# Side chains at the interface between a minibinder and RimM

The target is ribosome maturation factor RimM from Flavobacteriales, or possibly one domain of it: MQIEDCFLVGTVFKLHGYKGDVNIYNDNDILFNFNTIQFFLVEQNKSLVPFFIEKARHTKKNIILVKFDQINSEEEAKSILRNKIFLPNTFLPEMDKNEINKKELIGFQVIDSQLGELGKIEYINSETAQTLIYVGSNENEFCFPMHEQFILEIDEKSKIMQVEIPEELLKLN

The starting design is a minibinder of 67 residues: SKYSQEDLEEAQLSLAQAQDLFEIIQDALKMKGLSKKNVELYNRKLKEQATAIKVYGTMVQIILKQQ

Structure prediction before any mutation:
């Protein structure tokens, strides 16, 4: 991945606290949705290094407060101070959209119209445009896109998601 | 059909995003001096993108067959 395939998000301009949080100055006026954007690329030694976001928010229009998974101390945060932050061009956000908190689906039982009980939702990946739902927690784990054509009903009281997943996707798992 | 042109474009974008992240993580794993914890994180994320590439690639094919 080359810099020309990426756009500038901003620059790490100061630390926040002592647990590894950093402030990014965002001069491009893009408002990110941190329910979907889950990583930034930090420019280090002519390379773009992926740092995964534990939590992030806009504290002001041009300031993003970020805690990265890989950075857990003030000393580690200093290592990226003044570094430029990028994202691939494919991750350029469109307009912000209101989204249901998809983490509330964790623990729901997934029942397929043909296969019956598939297991419980253990993990949800929203790093890409289509959200992936992961069912199961060991060697029987499988995933499918959260697509309206696959989801027949979501019952929040019983915590059941009824689905009809195409056989081609079931075969991948 | 069951799927719109917007569904196809979204699946193709998701595939491209997963491929980009797979490449970036793969390059990151070639770096020197990675901690054991960072190598484990990158390998886990790489596996997730490999799975996503298979799923989104299949989703693209499903949509194309029904148009």
């Amino acid at each position: 991945m080359q810099i020309e395939d990426c756009f500038l998000v901003g620059t790490v301009f100061k630390l926040h606290g002592y647990k590894g949080d950093v402030n990014i100055y965002n001069d491009n006026d893009i408002l990110f949705n941190f329910n979907t954007i889950q990583f930034f690329l930090v420019e280090q030694n002519k390379s773009l290094v992926p740092f995964f976001i534990e939590k992030a928010r806009h504290t002001k229009k041009n300031i993003i407060l970020v805690k990265f998974d890989q950075i857990n101390s003030e000393e580690e945060a200093k290592s990226i101070l003044r570094n430029k932050i990028f994202l691939p061009n494919t991750f350029l956000p469109e307009m912000d959209k209101n989204e249901i908190n998809k983490k509330e689906l964790i623990g729901f039982q997934v029942i397929d119209s043909q296969l019956g009980e598939l297991g419980k939702i253990e993990y949800i990946n929203s790093e890409t445009a289509q959200t992936l739902i992961y069912v199961g927690s060991n060697e029987n784990e499988f995933c499918f896109p959260m697509h309206e054509q696959f989801i027949l009903e979501i019952d929040e009281k019983s915590k059941i998601m009824q689905v009809e997943i195409p056989e081609e996707l079931l075969k991948l798992n | 059909s069951k799927y719109s042109q917007e569904d196809l474009e979204e699946a193709q974008l998701s595939l491209a995003q997963a491929q980009d992240l797979f490449e970036i993580i793969q390059d990151a794993l070639k770096m020197k001096g990675l901690s054991k914890k960072n190598v484990e994180l990158y390998n886990r994320k790489l596996k997730e993108q490999a799975t996503a590439i298979k799923v989104y690639g299949t989703m693209v094919q499903i949509i194309l067959k029904q148009q």

The binder meets the site with two helices. Helix 1 runs from the target's loops at T128 to Q130 and T90 to F91 toward a hydrophobic patch of target F39, L41, P50 and F52. Helix 2 returns from that patch, passing target E127 and P145 to reach E168 and L169.

All structures here are modeled, so every effect on binding is a prediction rather than a measurement. Each mutant carries one swap and is compared with the parent, the best design so far.

## Contacts along the two helices

The first mutant changes E to L at position 10, where the binder's glutamate rests against target A129 and Q130. The swap is predicted to be tolerated, without gain, so the parent stays. Leucine touches the same residues, suggesting that the contact does not need a charge.

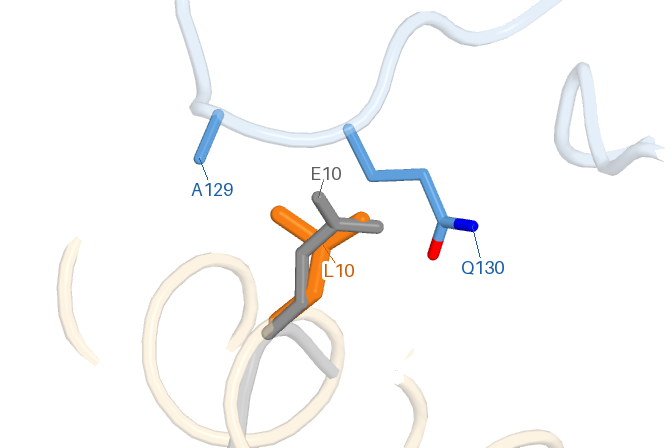
E to L at position 10 with target A129 and Q130, showing the old side chain in gray, the new one in orange and the target's residues in blue. Dashes in these pictures mark polar contacts in a single prediction; the discussion ignores those that don't recur across predictions.

On helix 2, T to M at position 58 replaces a threonine lying against target E168, L169 and L172. The prediction is neutral, and the swap is not kept. Methionine has the same partners, so its extra length apparently finds little to use.

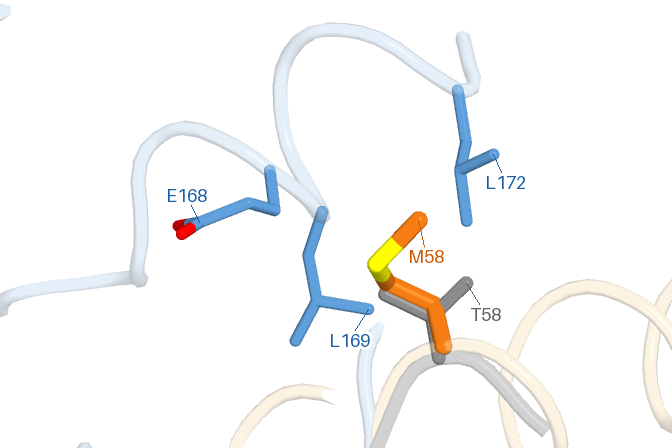
T to M at position 58, with target E168, L169 and L172.

Binder Q17 hydrogen-bonds to the backbone of target T90 and A129 and touches T90, F91 and T128. Swapping Q to L at position 17 is predicted to be tolerated, though the parent keeps glutamine. Leucine cannot make those bonds but settles against target P88, F91 and T128. Hydrophobic packing may offset the lost polar contacts, which include bonds from binder D20 and E23.

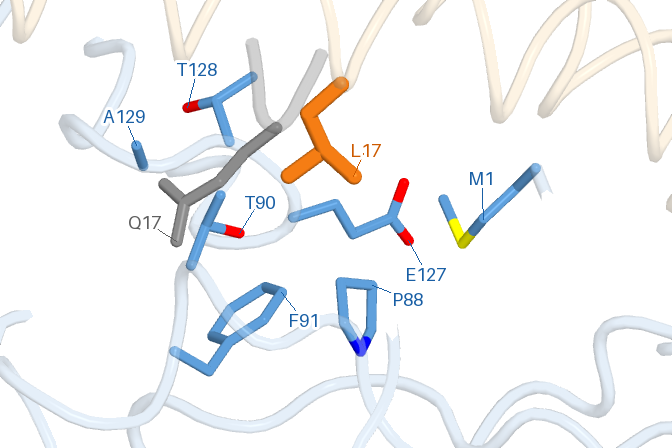
Q to L at position 17, with target residues including P88, T90, F91, T128 and A129.

The swap of I to F at position 25 enlarges a side chain that sits on target F52. It is predicted to make little difference and is left behind. The ring reaches target P50 as well as F52, while binder L41 loses touch with target Q70, so gains and losses may cancel.

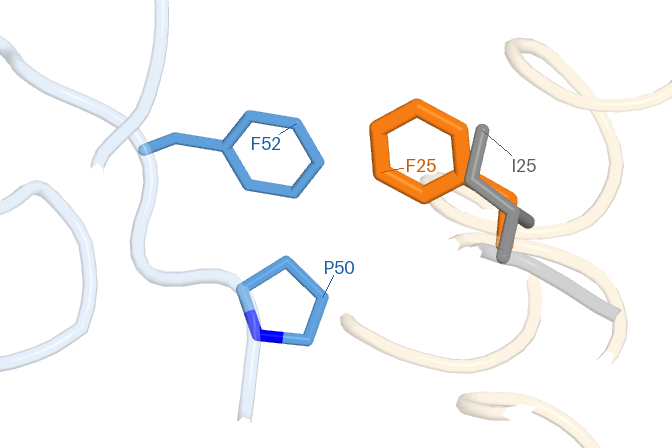
I to F at position 25, with target P50 and F52.

## The rim of the interface

Binder D27 only grazes target M1. Changing D to Y at position 27 is predicted to be tolerated, and the parent stands. Tyrosine finds no lasting partner on the target, which probably explains why its large ring adds nothing.

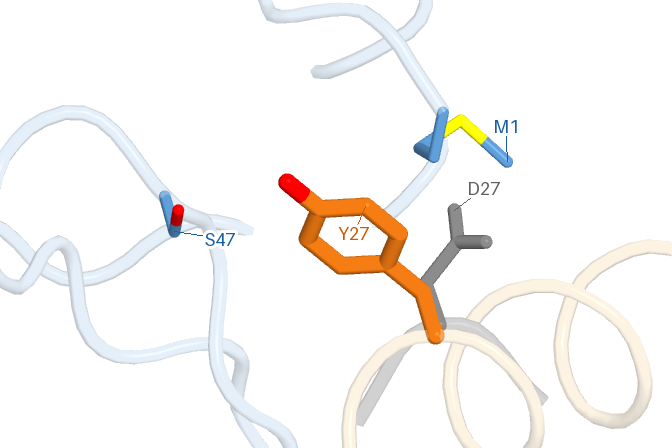
D to Y at position 27, with target M1 and S47.

With T to I at position 51, the residue replaced is in faint contact with target Y134 and C143. This mutant is predicted to be on a par with the parent and is set aside. Isoleucine does rest against C143, but the added contact seems too small to matter.

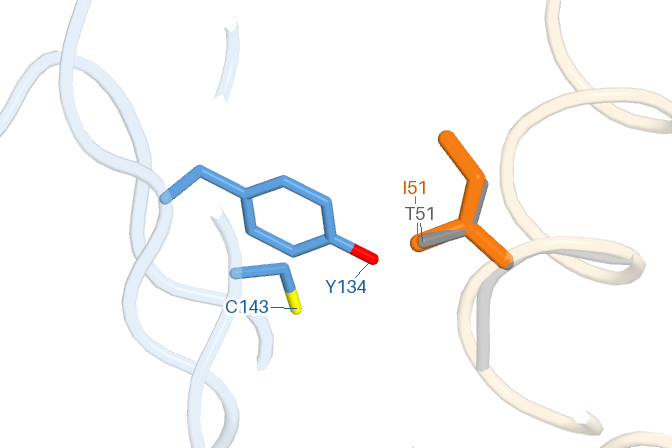
T to I at position 51, with target Y134 and C143.

Binder A16 just brushes target T90. The swap of A to N at position 16 is predicted to be neutral, so alanine stays. Asparagine makes the same marginal contact, and its amide apparently finds no useful partner on the target.

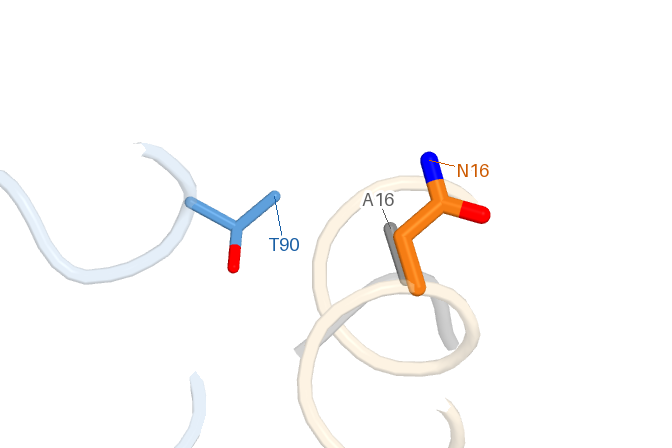
A to N at position 16, with target T90.

In the binder's N-terminal loop, K to M at position 2 replaces a lysine leaning on target Q149. It is predicted to be tolerated and is not carried forward. Methionine hardly reaches Q149, suggesting that the original contact contributes little.

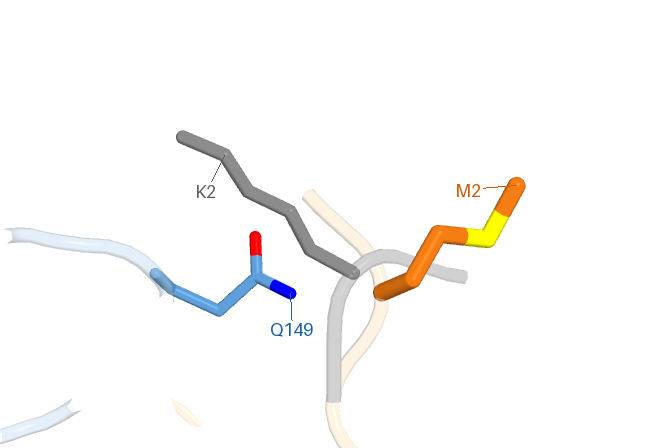
K to M at position 2, with target Q149.

## The target-facing side of helix 1

Binder I24 sits among target M1, L41 and P50. Swapping I to V at position 24 is predicted to be advantageous, and this mutant becomes the parent. Valine keeps the same partners, while binder D20 gains packing against target P88 and binder E23 against target M1. The helix may seat a little differently, although the contacts at position 24 do not themselves explain the gain.

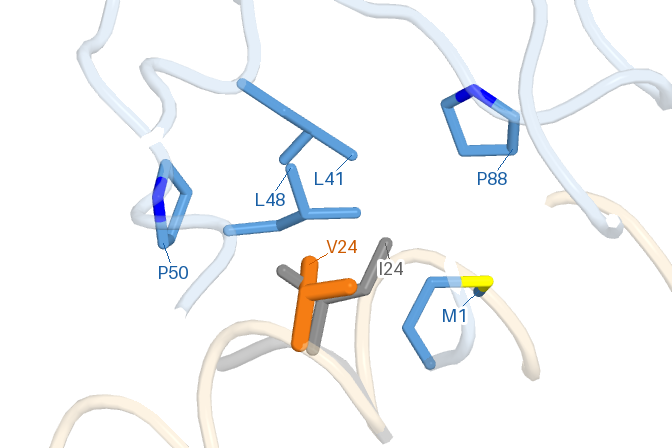
I to V at position 24, with target M1, L41, L48, P50 and P88.

On the V24 parent, Q to T at position 17 replaces the glutamine that bonds to the backbone of target T90 and A129 and lies against T90, F91 and T128. The predicted effect is damaging, so glutamine stays. Threonine forms a hydrogen bond to T90 but loses the packing, and binder D20 lets go of target P88 and T90. Since leucine is tolerated in the starting design, the likely problem is threonine's short reach.

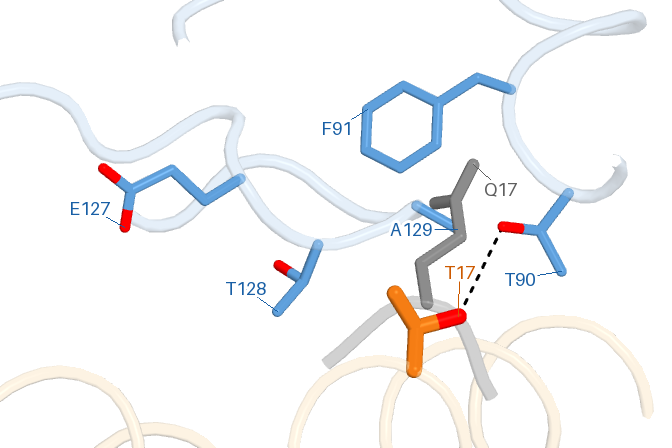
Q to T at position 17, with target T90, F91, E127, T128 and A129.

Binder S14 hydrogen-bonds to the backbone of target A129 and Q130 in this parent. Changing S to R at position 14 is predicted to be strongly advantageous, and the new parent carries both R14 and V24. Arginine gives up the backbone bonds, lies along Q130 and forms a salt bridge with target E94. Elsewhere, binder K45 gains a salt bridge with target E127. These charge pairs plausibly outweigh the losses, which include the bond from binder D7 to target H147.

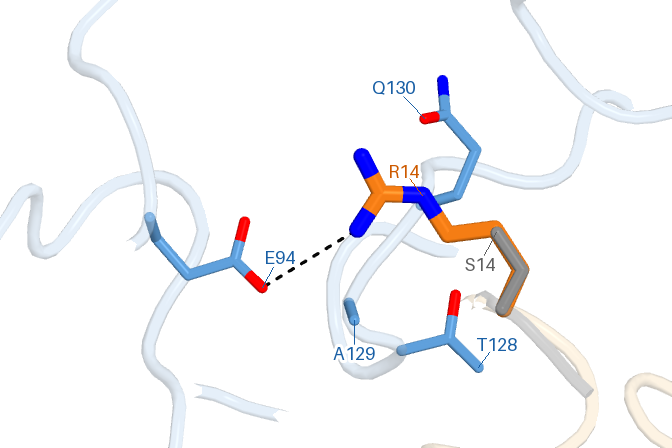
S to R at position 14, with target E94, T128, A129 and Q130.

## The hydrophobic patch and neighboring loops

Binder Y42 covers target P50 and F52 and hydrogen-bonds to the P50 backbone. The swap of Y to T at position 42 is predicted to be damaging and is dropped. Threonine makes no stable contact with the target, and binder L21 loses its contact with F52. Both side chains have a hydroxyl, but tyrosine's ring probably matters both for covering the patch and for carrying that hydroxyl to its partner.

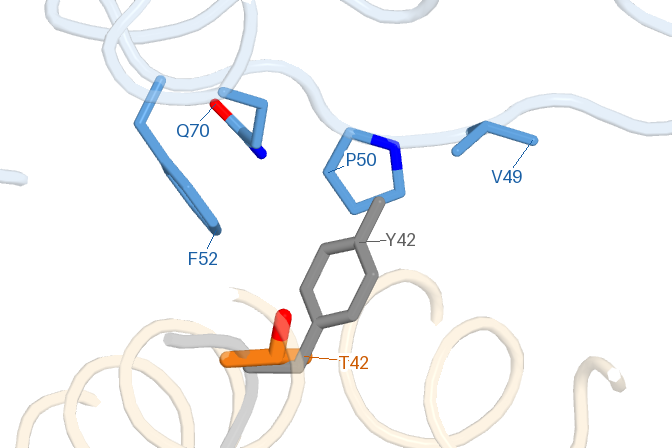
Y to T at position 42, with target V49, P50, F52 and Q70.

The swap of E to S at position 48 removes a glutamate that touches target N125 and lies near the like charge of target E127. It is predicted to be tolerated, with no benefit, and the parent is unchanged. Serine hydrogen-bonds to N125 and E127, and binder R44 gains a salt bridge with E127. These contacts look favorable and leave the neutral result unexplained.

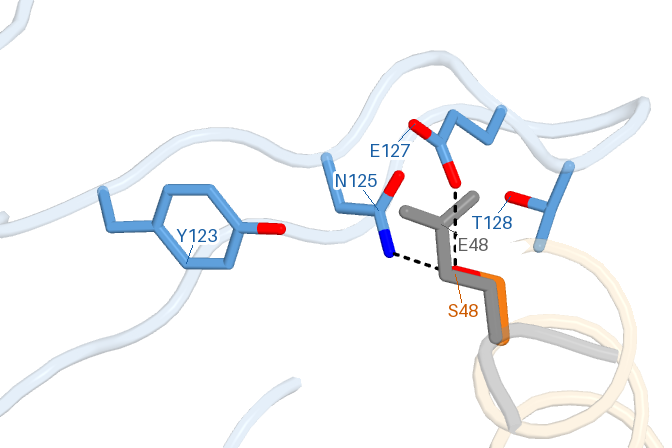
E to S at position 48, with target Y123, N125, E127 and T128.

In the R14 parent, binder Q17 touches target T90 and F91 and bonds to both the T90 backbone and target E94. Here, Q to T at position 17 is predicted to be severely damaging, and the parent stays. Threonine bonds to T90 and touches F91 but does not reach E94, while binder D20 and E23 lose packing against target P88 and M1. The penalty may be larger than before because glutamine now also helps R14 engage target E94.

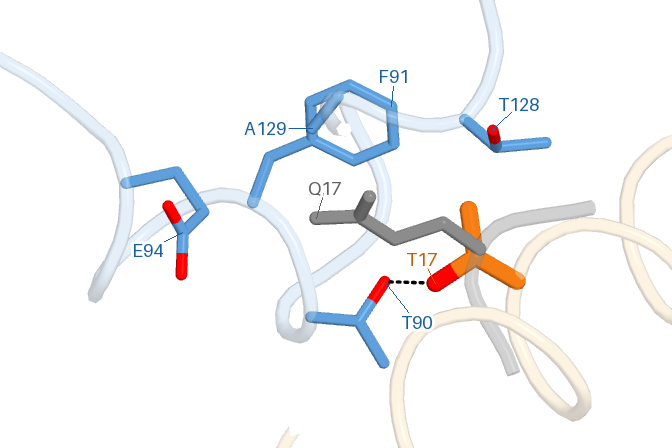
Q to T at position 17, with target T90, F91, E94, T128 and A129.

Binder V24 contacts target M1, L41 and P50. For V to L at position 24 the prediction is neutral, and valine is retained. Leucine keeps those partners, although the packing that binder D20 and E23 gained with valine disappears. Neither that packing nor small size alone, then, seems to explain valine's predicted edge over isoleucine.

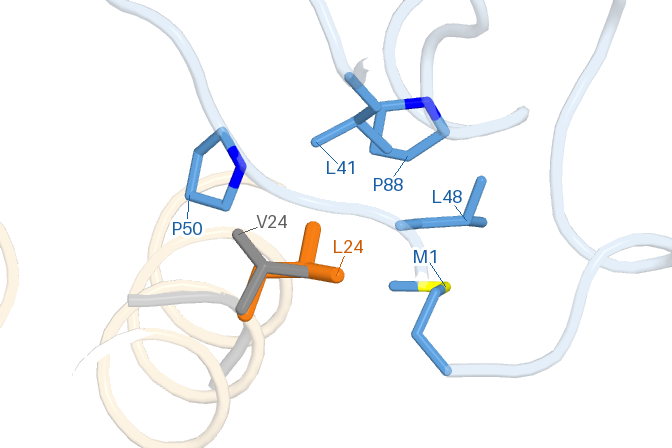
V to L at position 24, with target M1, L41, L48, P50 and P88.

## Around the target's E127 to Q130 loop

Changing Q to Y at position 49 replaces a glutamine that, in this parent, only skims target E127 and T128. The swap is predicted to be damaging and is discarded. Tyrosine scarcely meets T128, while binder L21 trades target F52 for F91. The bulky ring may disturb how the helices sit, since its direct contacts do not account for the loss.

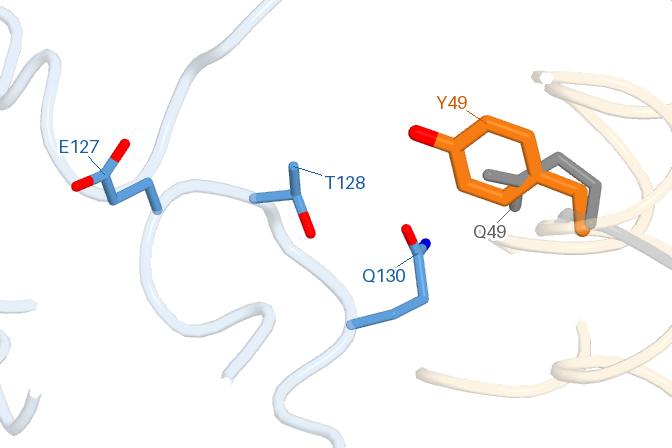
Q to Y at position 49, with target E127, T128 and Q130.

Binder E10 now makes only glancing contact with target Q130. Shortening it, E to D at position 10, is predicted to be tolerated and leaves the parent in place. Aspartate just brushes target K97. Together with the leucine mutant, this suggests a permissive position.

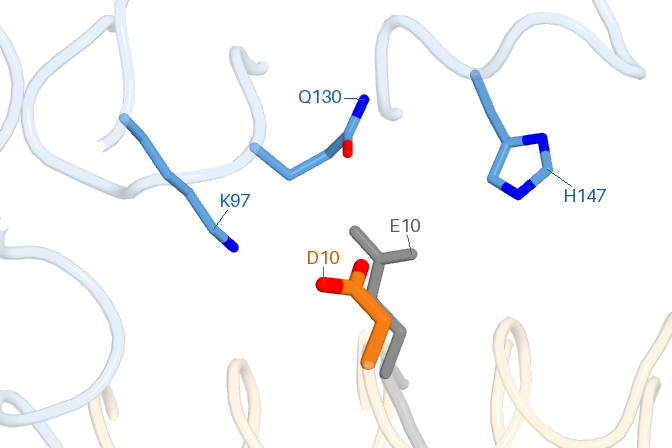
E to D at position 10, with target K97, Q130 and H147.

Binder K45 lies against target F52 and forms a salt bridge with target E127. A strongly damaging effect is predicted for K to T at position 45, so lysine stays. Threonine still touches F52 and hydrogen-bonds to E127, but the charge pair is gone, and binder L21 and I25 both lose contact with F52. These losses probably outweigh new contacts from binder I25 and D27 to target P50 and M1.

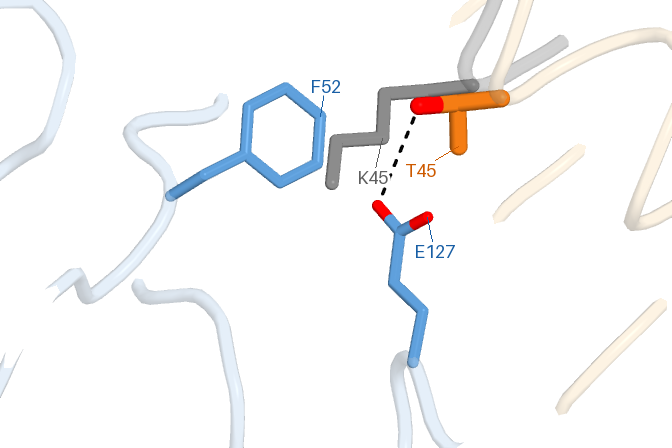
K to T at position 45, with target F52 and E127.

## What RimM wants from a binder

The best design combines I to V at position 24 with S to R at position 14, and is predicted to be far better than the start: SKYSQEDLEEAQLRLAQAQDLFEVIQDALKMKGLSKKNVELYNRKLKEQATAIKVYGTMVQIILKQQ

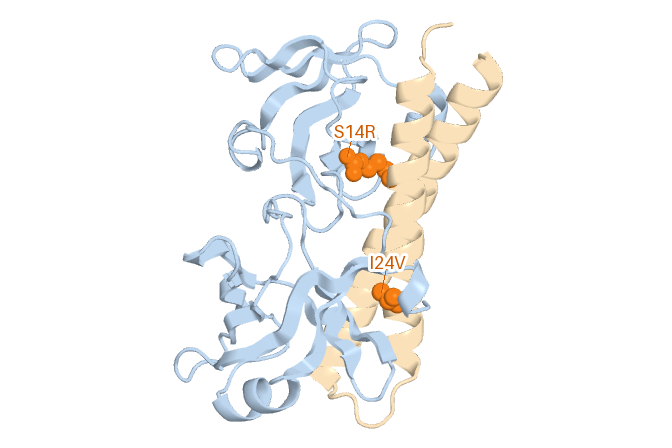
The whole final complex, with the target in pale blue, the binder in pale orange and the changed side chains, R14 and V24, as orange spheres.

The predictions favor long, positively charged side chains facing the target's acidic loop residues: binder R14 for target E94, and binder K45 for target E127. Binder position 17 appears to need enough reach to lie against the target's T90 and F91 loop. Glutamine does this while adding hydrogen bonds, and leucine is tolerated in the starting design but is untested alongside R14.

At the target's hydrophobic patch around P50 and F52, the predictions favor tyrosine at binder position 42 and an aliphatic residue at position 24, where valine improves on isoleucine and leucine roughly matches valine. Position 25 accepts isoleucine or phenylalanine. Binder L21 also lies on this patch, and binder V55, Y56, M59 and I62 cover the surface around target P145 and L169, though no mutant tests these residues.

The swaps to avoid, by these predictions, are threonine at binder positions 17, 42 and 45 and tyrosine at position 49. Positions 2, 10, 16, 27, 48, 51 and 58 accept the swaps tried without predicted gain, even where the modeled contacts look better.